# Fitting a nanobody to a restriction endonuclease S subunit

The site on this target, a restriction endonuclease subunit S from Bacillota, posed a problem of mixed chemistry. Greasy side chains lay among polar amides and exposed backbone, so a binder had to cover the former without depriving the latter of hydrogen bonds.

Target sequence: MELKQLASIIQGNIPTRIEVSEGVSIETITMQELNYIANVSDDLPVEKHIVVQGDKLNTYSLTQNKDVVVGLSSGKAIVIDNKRANRLILSNLAIIRIKDTNLLDPYYLCWLINNNKAEIRKMQQGTTAVSIIPLSKLKSFDVTLVPIETQRTIGKIDELKRQRDRTTHSIEAKKADVLAQQLMIIYEKESKDGKKRV

Starting nanobody: QVQLQESGGGLVQAGGSLRLSCAASGNIPSNWLLGWYRQAPGKEREFVAGIMEKTPWYADSVKGRFTISRDNAKNTVYLQMNSLKPEDTAVYYCAAAEQNTKDQYWGQGTQVTVSS

Predicted structure:
Amino acid sequence: MELKQLASIIQGNIPTRIEVSEGVSIETITMQELNYIANVSDDLPVEKHIVVQGDKLNTYSLTQNKDVVVGLSSGKAIVIDNKRANRLILSNLAIIRIKDTNLLDPYYLCWLINNNKAEIRKMQQGTTAVSIIPLSKLKSFDVTLVPIETQRTIGKIDELKRQRDRTTHSIEAKKADVLAQQLMIIYEKESKDGKKRV
Amino acid sequence: QVQLQESGGGLVQAGGSLRLSCAASGNIPSNWLLGWYRQAPGKEREFVAGIMEKTPWYADSVKGRFTISRDNAKNTVYLQMNSLKPEDTAVYYCAAAEQNTKDQYWGQGTQVTVSS
């Protein structure tokens, strides 16, 4: 079943068309933040704001809770939680807003997008010199509708896996830091002893 | 379809506080932008503050002094105005707008006057 039958697909705003010198500051979802949440990068995201016209806020591409946001260059997706609602999406990202969450689970869709590399590569093929997914290709993304309970189980397991992998990466980074410090202590100790042998 | 009525305006000395209220006659979904605008004499109407669900936004000129809030049970939006300045003198309007539309619903306005 094609994604456009199950969801509205909204491309982010072009920054040069909406940014102004005086207005309201609005926080964006960045590709860096998306990559961090999706476990593609360990780099902590830097908060980004742009200034837009306050009287046009309702016309911009703003996130809602349970939206699936896709990076159009990476083909990676996240699910928006409450603390990331009402953030601005720029033109390098797209919002997939599911029409009926009893038919298609957002975490299941996120899992499908992140784990269907063959379909993502098809969406990227035939583009010009820049490897960007066209919105029309995203709208035509094939979604296999398994029973909703199965979708929710897959989505829950994928979310738990994402959390576990983040924790594991943090622990391994700390272990590496401790080992590097221990090696430096050994080096400094042996360097002093070597100087005494002169 | 939605009627908005502001209240709470008046005369206040500089440094004082006022709380504006905007009561809506119809149900306004939480994902609509509810906001306050103001128009000073001889100036264009300007955005003051807005709220969508629990997320507020403020114009730079009022940030840190004004607080917007919403009571969904009373179908009412509030603007708490602290540390008022003479330049805050204006007619304040309540407005509501659905996402991805240009159509807005407006109240009649309430006068706020800040004396030095």

All structures and mutation effects here were inferred by computation, not measured. Numbering runs sequentially along each chain rather than by an antibody scheme, and residues are the nanobody's unless marked as the target's. Each design mutated the incumbent, the best sequence up to that point.

## Design 1

Ala97 to His and Thr101 to Ile altered CDR3, where the alanine rested against target Asn58 and the threonine made a backbone hydrogen bond to it. Our calculations indicated that the pair strongly disfavored complex formation. No reliable pose emerged. Histidine may have crowded the alanine's niche, but neither mutation was tested alone.

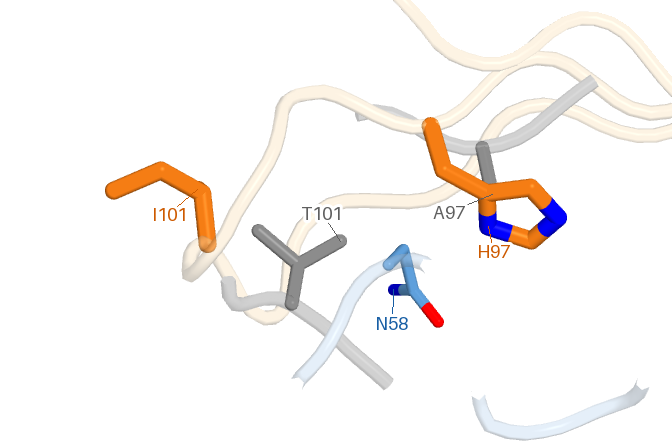
Ala97 to His and Thr101 to Ile near target Asn58, with old side chains gray, new ones orange and target residues blue. Only one of the repeated predictions is pictured each time, with dashes for its possible hydrogen bonds; the text counts only contacts that most of the models share.

## Design 2

Leu33 to Gln replaced a CDR1 residue packed against target Leu57 and Asn58, while Ala59 to Lys changed a CDR2 residue grazing target Gly23 and Val24. Were these adopted, the models suggested, the target would be held more weakly. Gln33 hydrogen-bonded to the backbone of target Asn58 but left target Leu57, and Lys59 found no lasting partner. The pose shifted and several hydrogen bonds broke, perhaps for want of the leucine's nonpolar support.

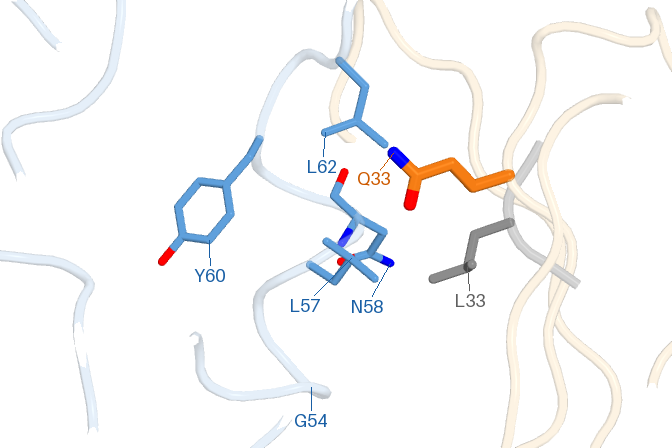
Leu33 to Gln beside target Leu57 and Asn58.

## Design 3

Glu53 to Lys reversed the charge of a CDR2 residue hydrogen-bonded to target Asn86, and Glu98 to Ile changed a CDR3 residue with a backbone bond to target Asn58. The bottom line was much poorer predicted binding. The complex could not be placed with confidence. Lysine's side chain cannot accept a hydrogen bond, which offered one possible explanation.

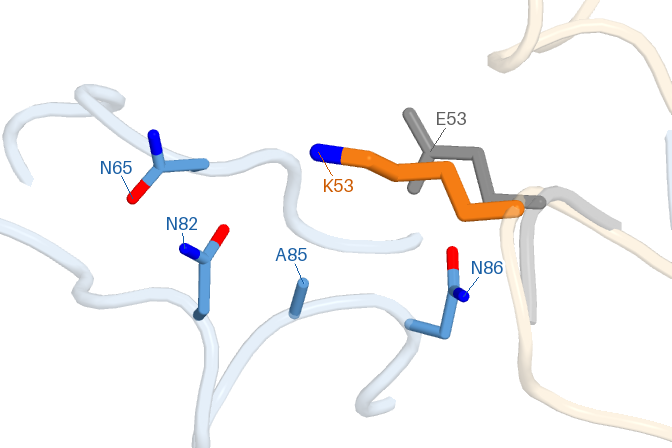
Glu53 to Lys near target Ala85 and Asn86.

## Design 4

Met52 to Lys changed a CDR2 residue that lay against target Leu62 and Asn86, with a backbone hydrogen bond to the latter. Given this mutation, the design was expected to surpass the incumbent in binding, and it took over. Lys52 packed only against target Asn86, Trp57 reached target Leu62, and Glu98 and Gln99 each lost a hydrogen bond. These contacts did not clearly explain the gain, though a flexible chain with a polar tip may have suited the neighboring amide.

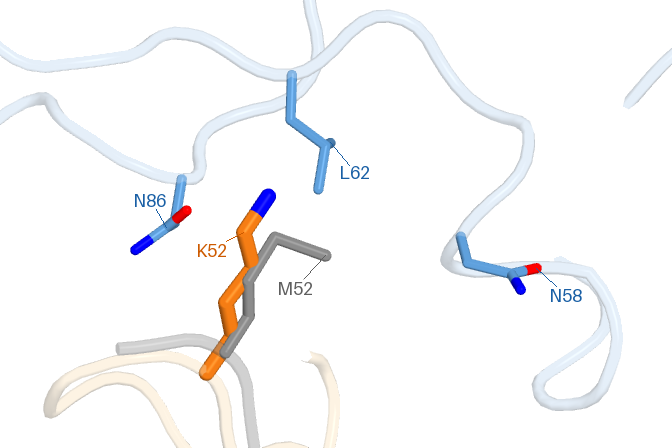
Met52 to Lys with target Asn58, Leu62 and Asn86.

## Design 5

Lys52 to Tyr put an aromatic ring where the lysine had leaned on target Asn86. Against the incumbent, predicted binding was far weaker. No dependable pose was found, suggesting that a rigid ring fitted badly where two slender chains had been accommodated.

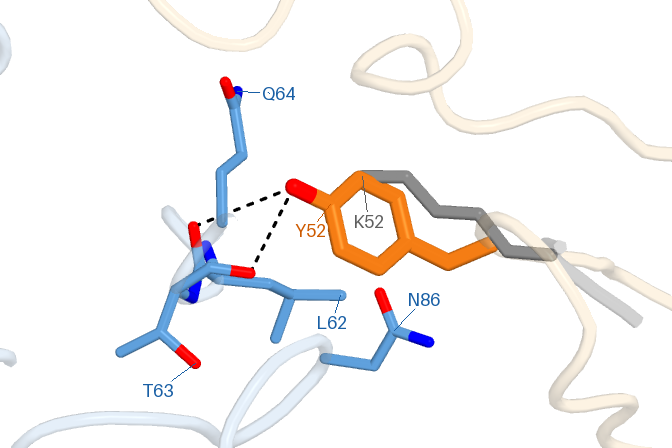
Lys52 to Tyr near target Leu62, Gln64 and Asn86.

## Design 6

Glu53 to His changed the hydrogen-bond partner of target Asn86, and Gln99 to Thr shortened a CDR3 residue then brushing target Asn58 and Gln64. A look at this pair showed severely impaired binding in the prediction. Without a trustworthy pose, the loss could not be assigned to either mutation.

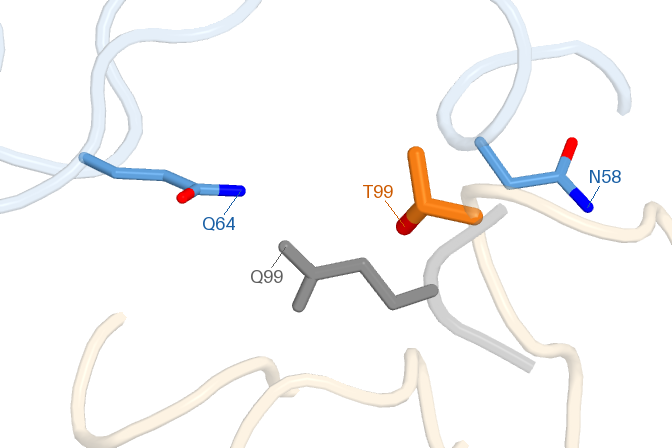
Gln99 to Thr, laid onto the incumbent's pose, with target Asn58 and Gln64.

## Design 7

Lys52 to Leu placed a branched hydrocarbon at the contact with target Asn86, while Tyr58 to Arg changed a CDR2 residue skimming target Gly23, Val24 and Ser25. Our calculations indicated that complex formation was heavily disfavored. The pose was again uncertain. Position 52 may have needed an unbranched chain, though the arginine could equally have been responsible.

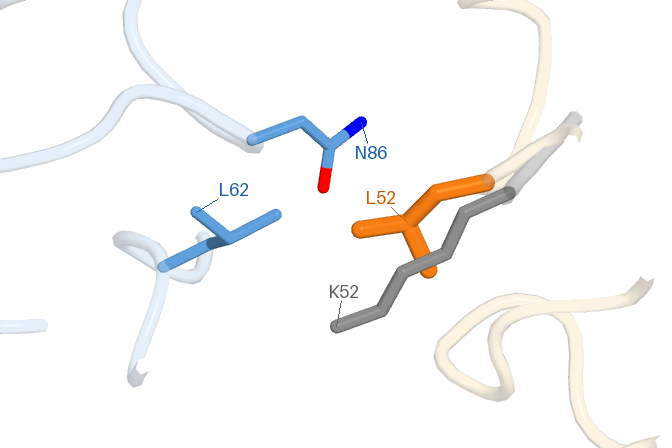
Lys52 to Leu with target Leu62 and Asn86.

## Design 8

Thr55 to Leu changed a CDR2 residue resting on target Asn86, and Gln99 to Tyr enlarged one lightly touching target Asn58 and Gln64. With both adopted, the target would be held far more weakly, according to the models. No convincing complex formed, possibly because of added bulk at one or both positions.

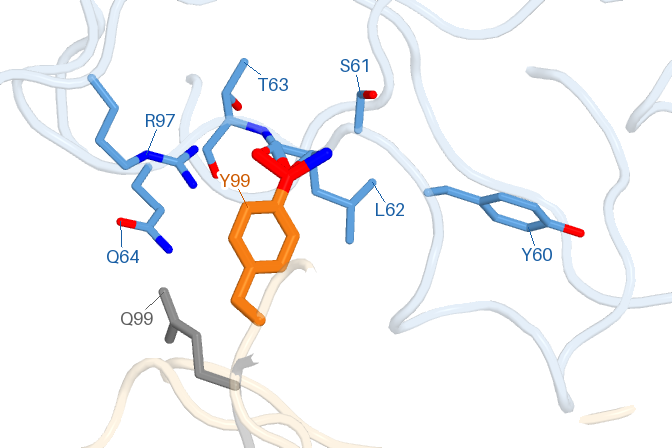
Gln99 to Tyr near target Tyr60, Leu62 and Gln64.

## Design 9

Thr101 to Tyr and Lys102 to Pro altered adjacent CDR3 residues. The threonine by now only grazed target Asn58 and Thr59, and the lysine had no consistent contact. The net result was improved predicted binding, and both mutations were carried forward. Tyr101 made a backbone hydrogen bond to target Asn58, while Pro102 brushed target Asn58 and Thr59. Proline restricts backbone motion and may have steadied the loop, although its contribution was not isolated.

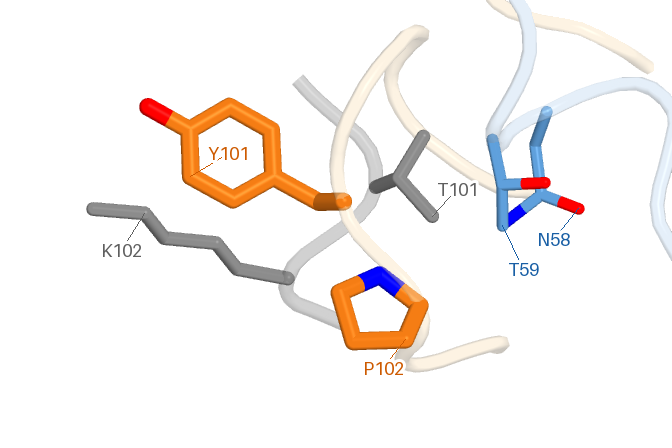
Thr101 to Tyr and Lys102 to Pro beside target Asn58 and Thr59.

## Design 10

Thr55 to Arg lengthened a residue packed on target Asn86, and Tyr58 to His changed one skimming target Gly23 and Val24. Given these mutations, the design was expected to fall far short of the incumbent. Yet Arg55 kept the packing and added a salt bridge to target Glu27, while His58 still grazed target Val24. The contacts left the loss unexplained.

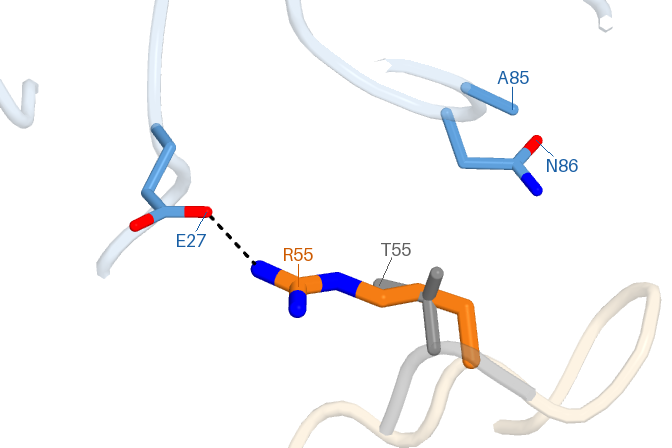
Thr55 to Arg with target Glu27, Ala85 and Asn86.

## Design 11

Pro56 to Thr changed a CDR2 residue with no regular target contact. Asn100 to Gly removed a CDR3 side chain at a position bonded backbone to backbone with target Asn58. Compared with the incumbent, modelled binding was stronger, so both were kept. Thr56 stayed clear of the target, and Gly100 preserved the bond. Tyr101 gained its own bond between backbones with target Asn58, Gln104 packed on that residue, and framework Phe47 gained a backbone bond to target Asp55. Glycine's flexibility may have let CDR3 settle closer, though Thr56 could have helped indirectly.

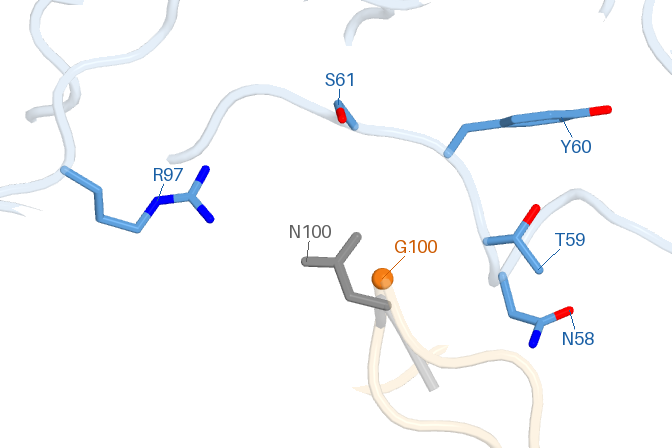
Asn100 to Gly near target Asn58, Thr59 and Tyr60.

## Design 12

Glu53 to Gln neutralized a hydrogen-bond partner of target Asn86, and Gln104 to Lys changed a residue lying against target Asn58. On inspection, the pair left predicted binding about where it was, and the incumbent stayed. Gln53 kept its bond, suggesting that the charge was dispensable. Lys104 bonded to the backbone of target Asp55 as Phe47 lost its bond to that residue, perhaps an even trade.

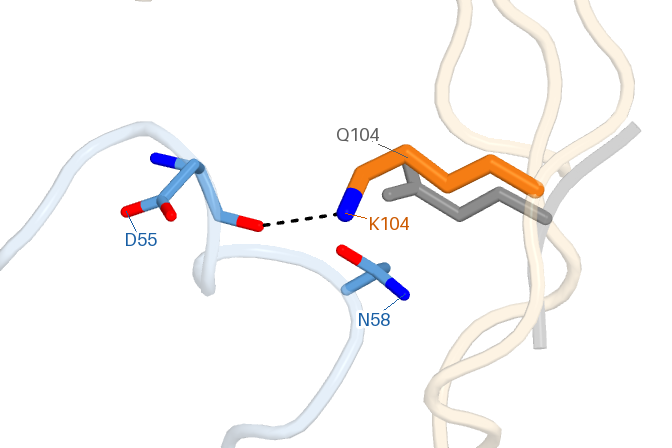
Gln104 to Lys with target Asp55 and Asn58.

## Design 13

Gln99 to Asn trimmed one methylene from a residue that now hydrogen-bonded to the backbone of target Leu57, Asn58 and Tyr60 and packed on target Asn58 and Leu62. Our calculations indicated that this disfavored complex formation. Asn99 bonded to the backbone of target Tyr60 and Leu62 but lost target Leu57 and Asn58. The shorter amide apparently could not span the same groups.

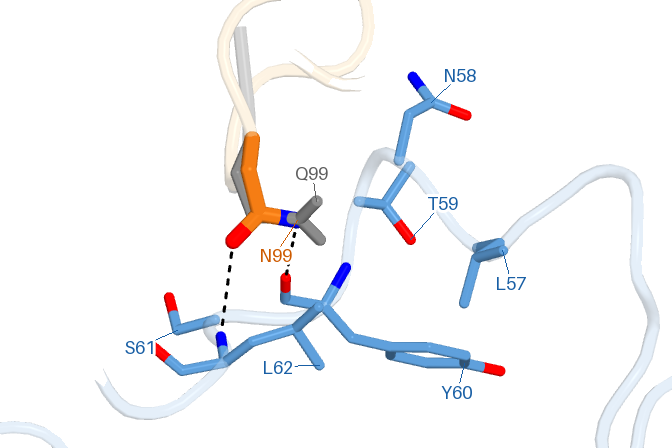
Gln99 to Asn along target Leu57 through Leu62.

## Design 14

Trp57 to Tyr shrank a CDR2 ring covering target Val24, Ile26, Leu57, Leu62 and Asn86, while Tyr101 to Asn changed a residue with backbone bonds to target Asn58. Had both been adopted, the predicted hold on the target would have loosened. Tyr57 hydrogen-bonded to the backbone of target Asn86 but no longer packed on it or on target Leu62. Asn101 lost the bond between backbones. Either loss could have accounted for the decline.

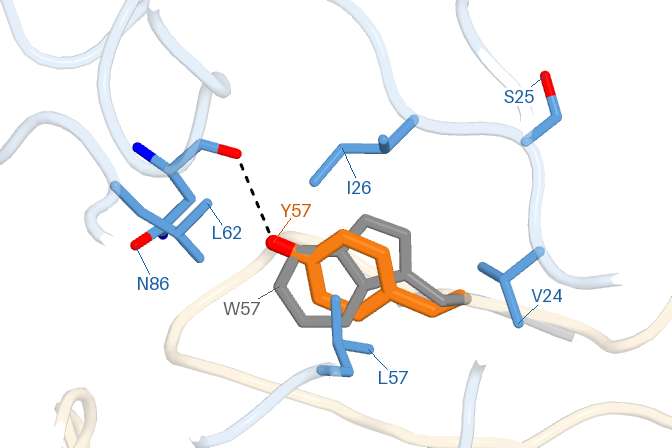
Trp57 to Tyr among target Val24, Ile26, Leu57, Leu62 and Asn86.

## Design 15

Lys52 to Thr shortened a residue that now both packed on and hydrogen-bonded to target Asn86. Gly100 to Leu added a side chain at the backbone link to target Asn58. The bottom line was much poorer computed binding. Leu100 kept that link and reached target Ile10 and Tyr60, but Thr52 retained only packing. Glu53 also lost its bond to target Asn86, and Trp57 left target Ile26. The new hydrophobic contacts seemingly could not offset a disturbed CDR2.

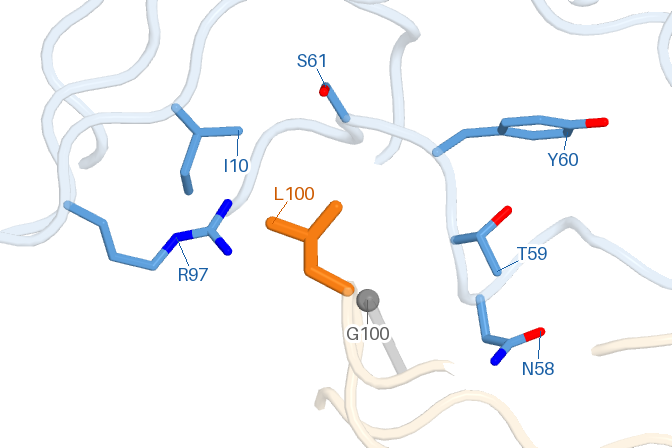
Gly100 to Leu with target Ile10, Asn58 and Tyr60.

## Design 16

Ile28 to Val and Leu33 to Ile altered CDR1, where the isoleucine had no steady contact and the leucine packed on target Leu57 and Asn58. Given these mutations, the design was expected to roughly equal the incumbent, which was retained. Val28 remained off the interface, and Ile33 kept both contacts despite some rearrangement elsewhere. Either aliphatic shape seemed to serve at position 33.

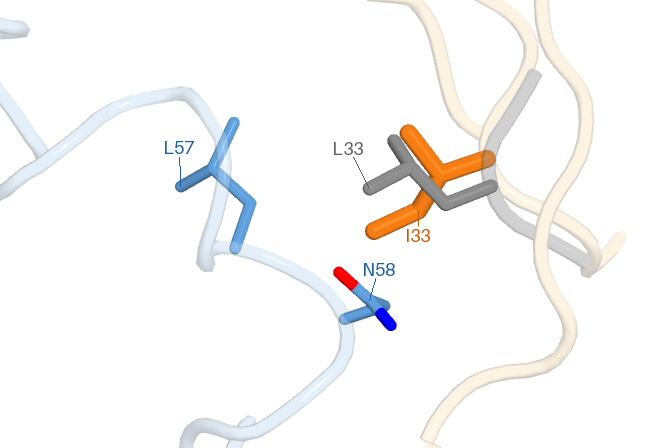
Leu33 to Ile against target Leu57 and Asn58.

## What the predictions favored

Design 11 was the best overall, with a confidently modelled interface and far better predicted binding than the start. It carried Met52 to Lys, Pro56 to Thr, Asn100 to Gly, Thr101 to Tyr and Lys102 to Pro.

Final nanobody: QVQLQESGGGLVQAGGSLRLSCAASGNIPSNWLLGWYRQAPGKEREFVAGIKEKTTWYADSVKGRFTISRDNAKNTVYLQMNSLKPEDTAVYYCAAAEQGYPDQYWGQGTQVTVSS

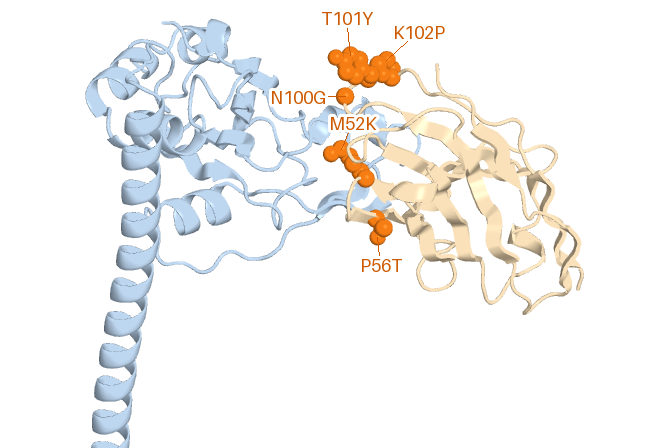
The final complex, with the target pale blue, the nanobody pale orange and side chains that differ from the start as orange spheres.

Around target Asn58, the predictions favored a CDR3 able to bond through its backbone, with Gly100, Tyr101 and Pro102, alongside a small Ala97 and the full reach of Gln99. Around target Asn86, they favored a long, unbranched lysine at position 52, glutamate or glutamine at 53, and a compact threonine at 55. Between these polar anchors, Phe47, the broad ring of Trp57 and an aliphatic residue at 33 covered the hydrophobic surface around target Leu57.

The clearest things to avoid were tyrosine at 52 and a shortened amide at 99, each tested alone. Paired mutations also cautioned against branching at 52, bulk at 55, 97 or 100, glutamine at 33, lysine or histidine at 53, and replacing Trp57 or Tyr58. An extra salt bridge or hydrophobic contact did not by itself guarantee better predicted binding.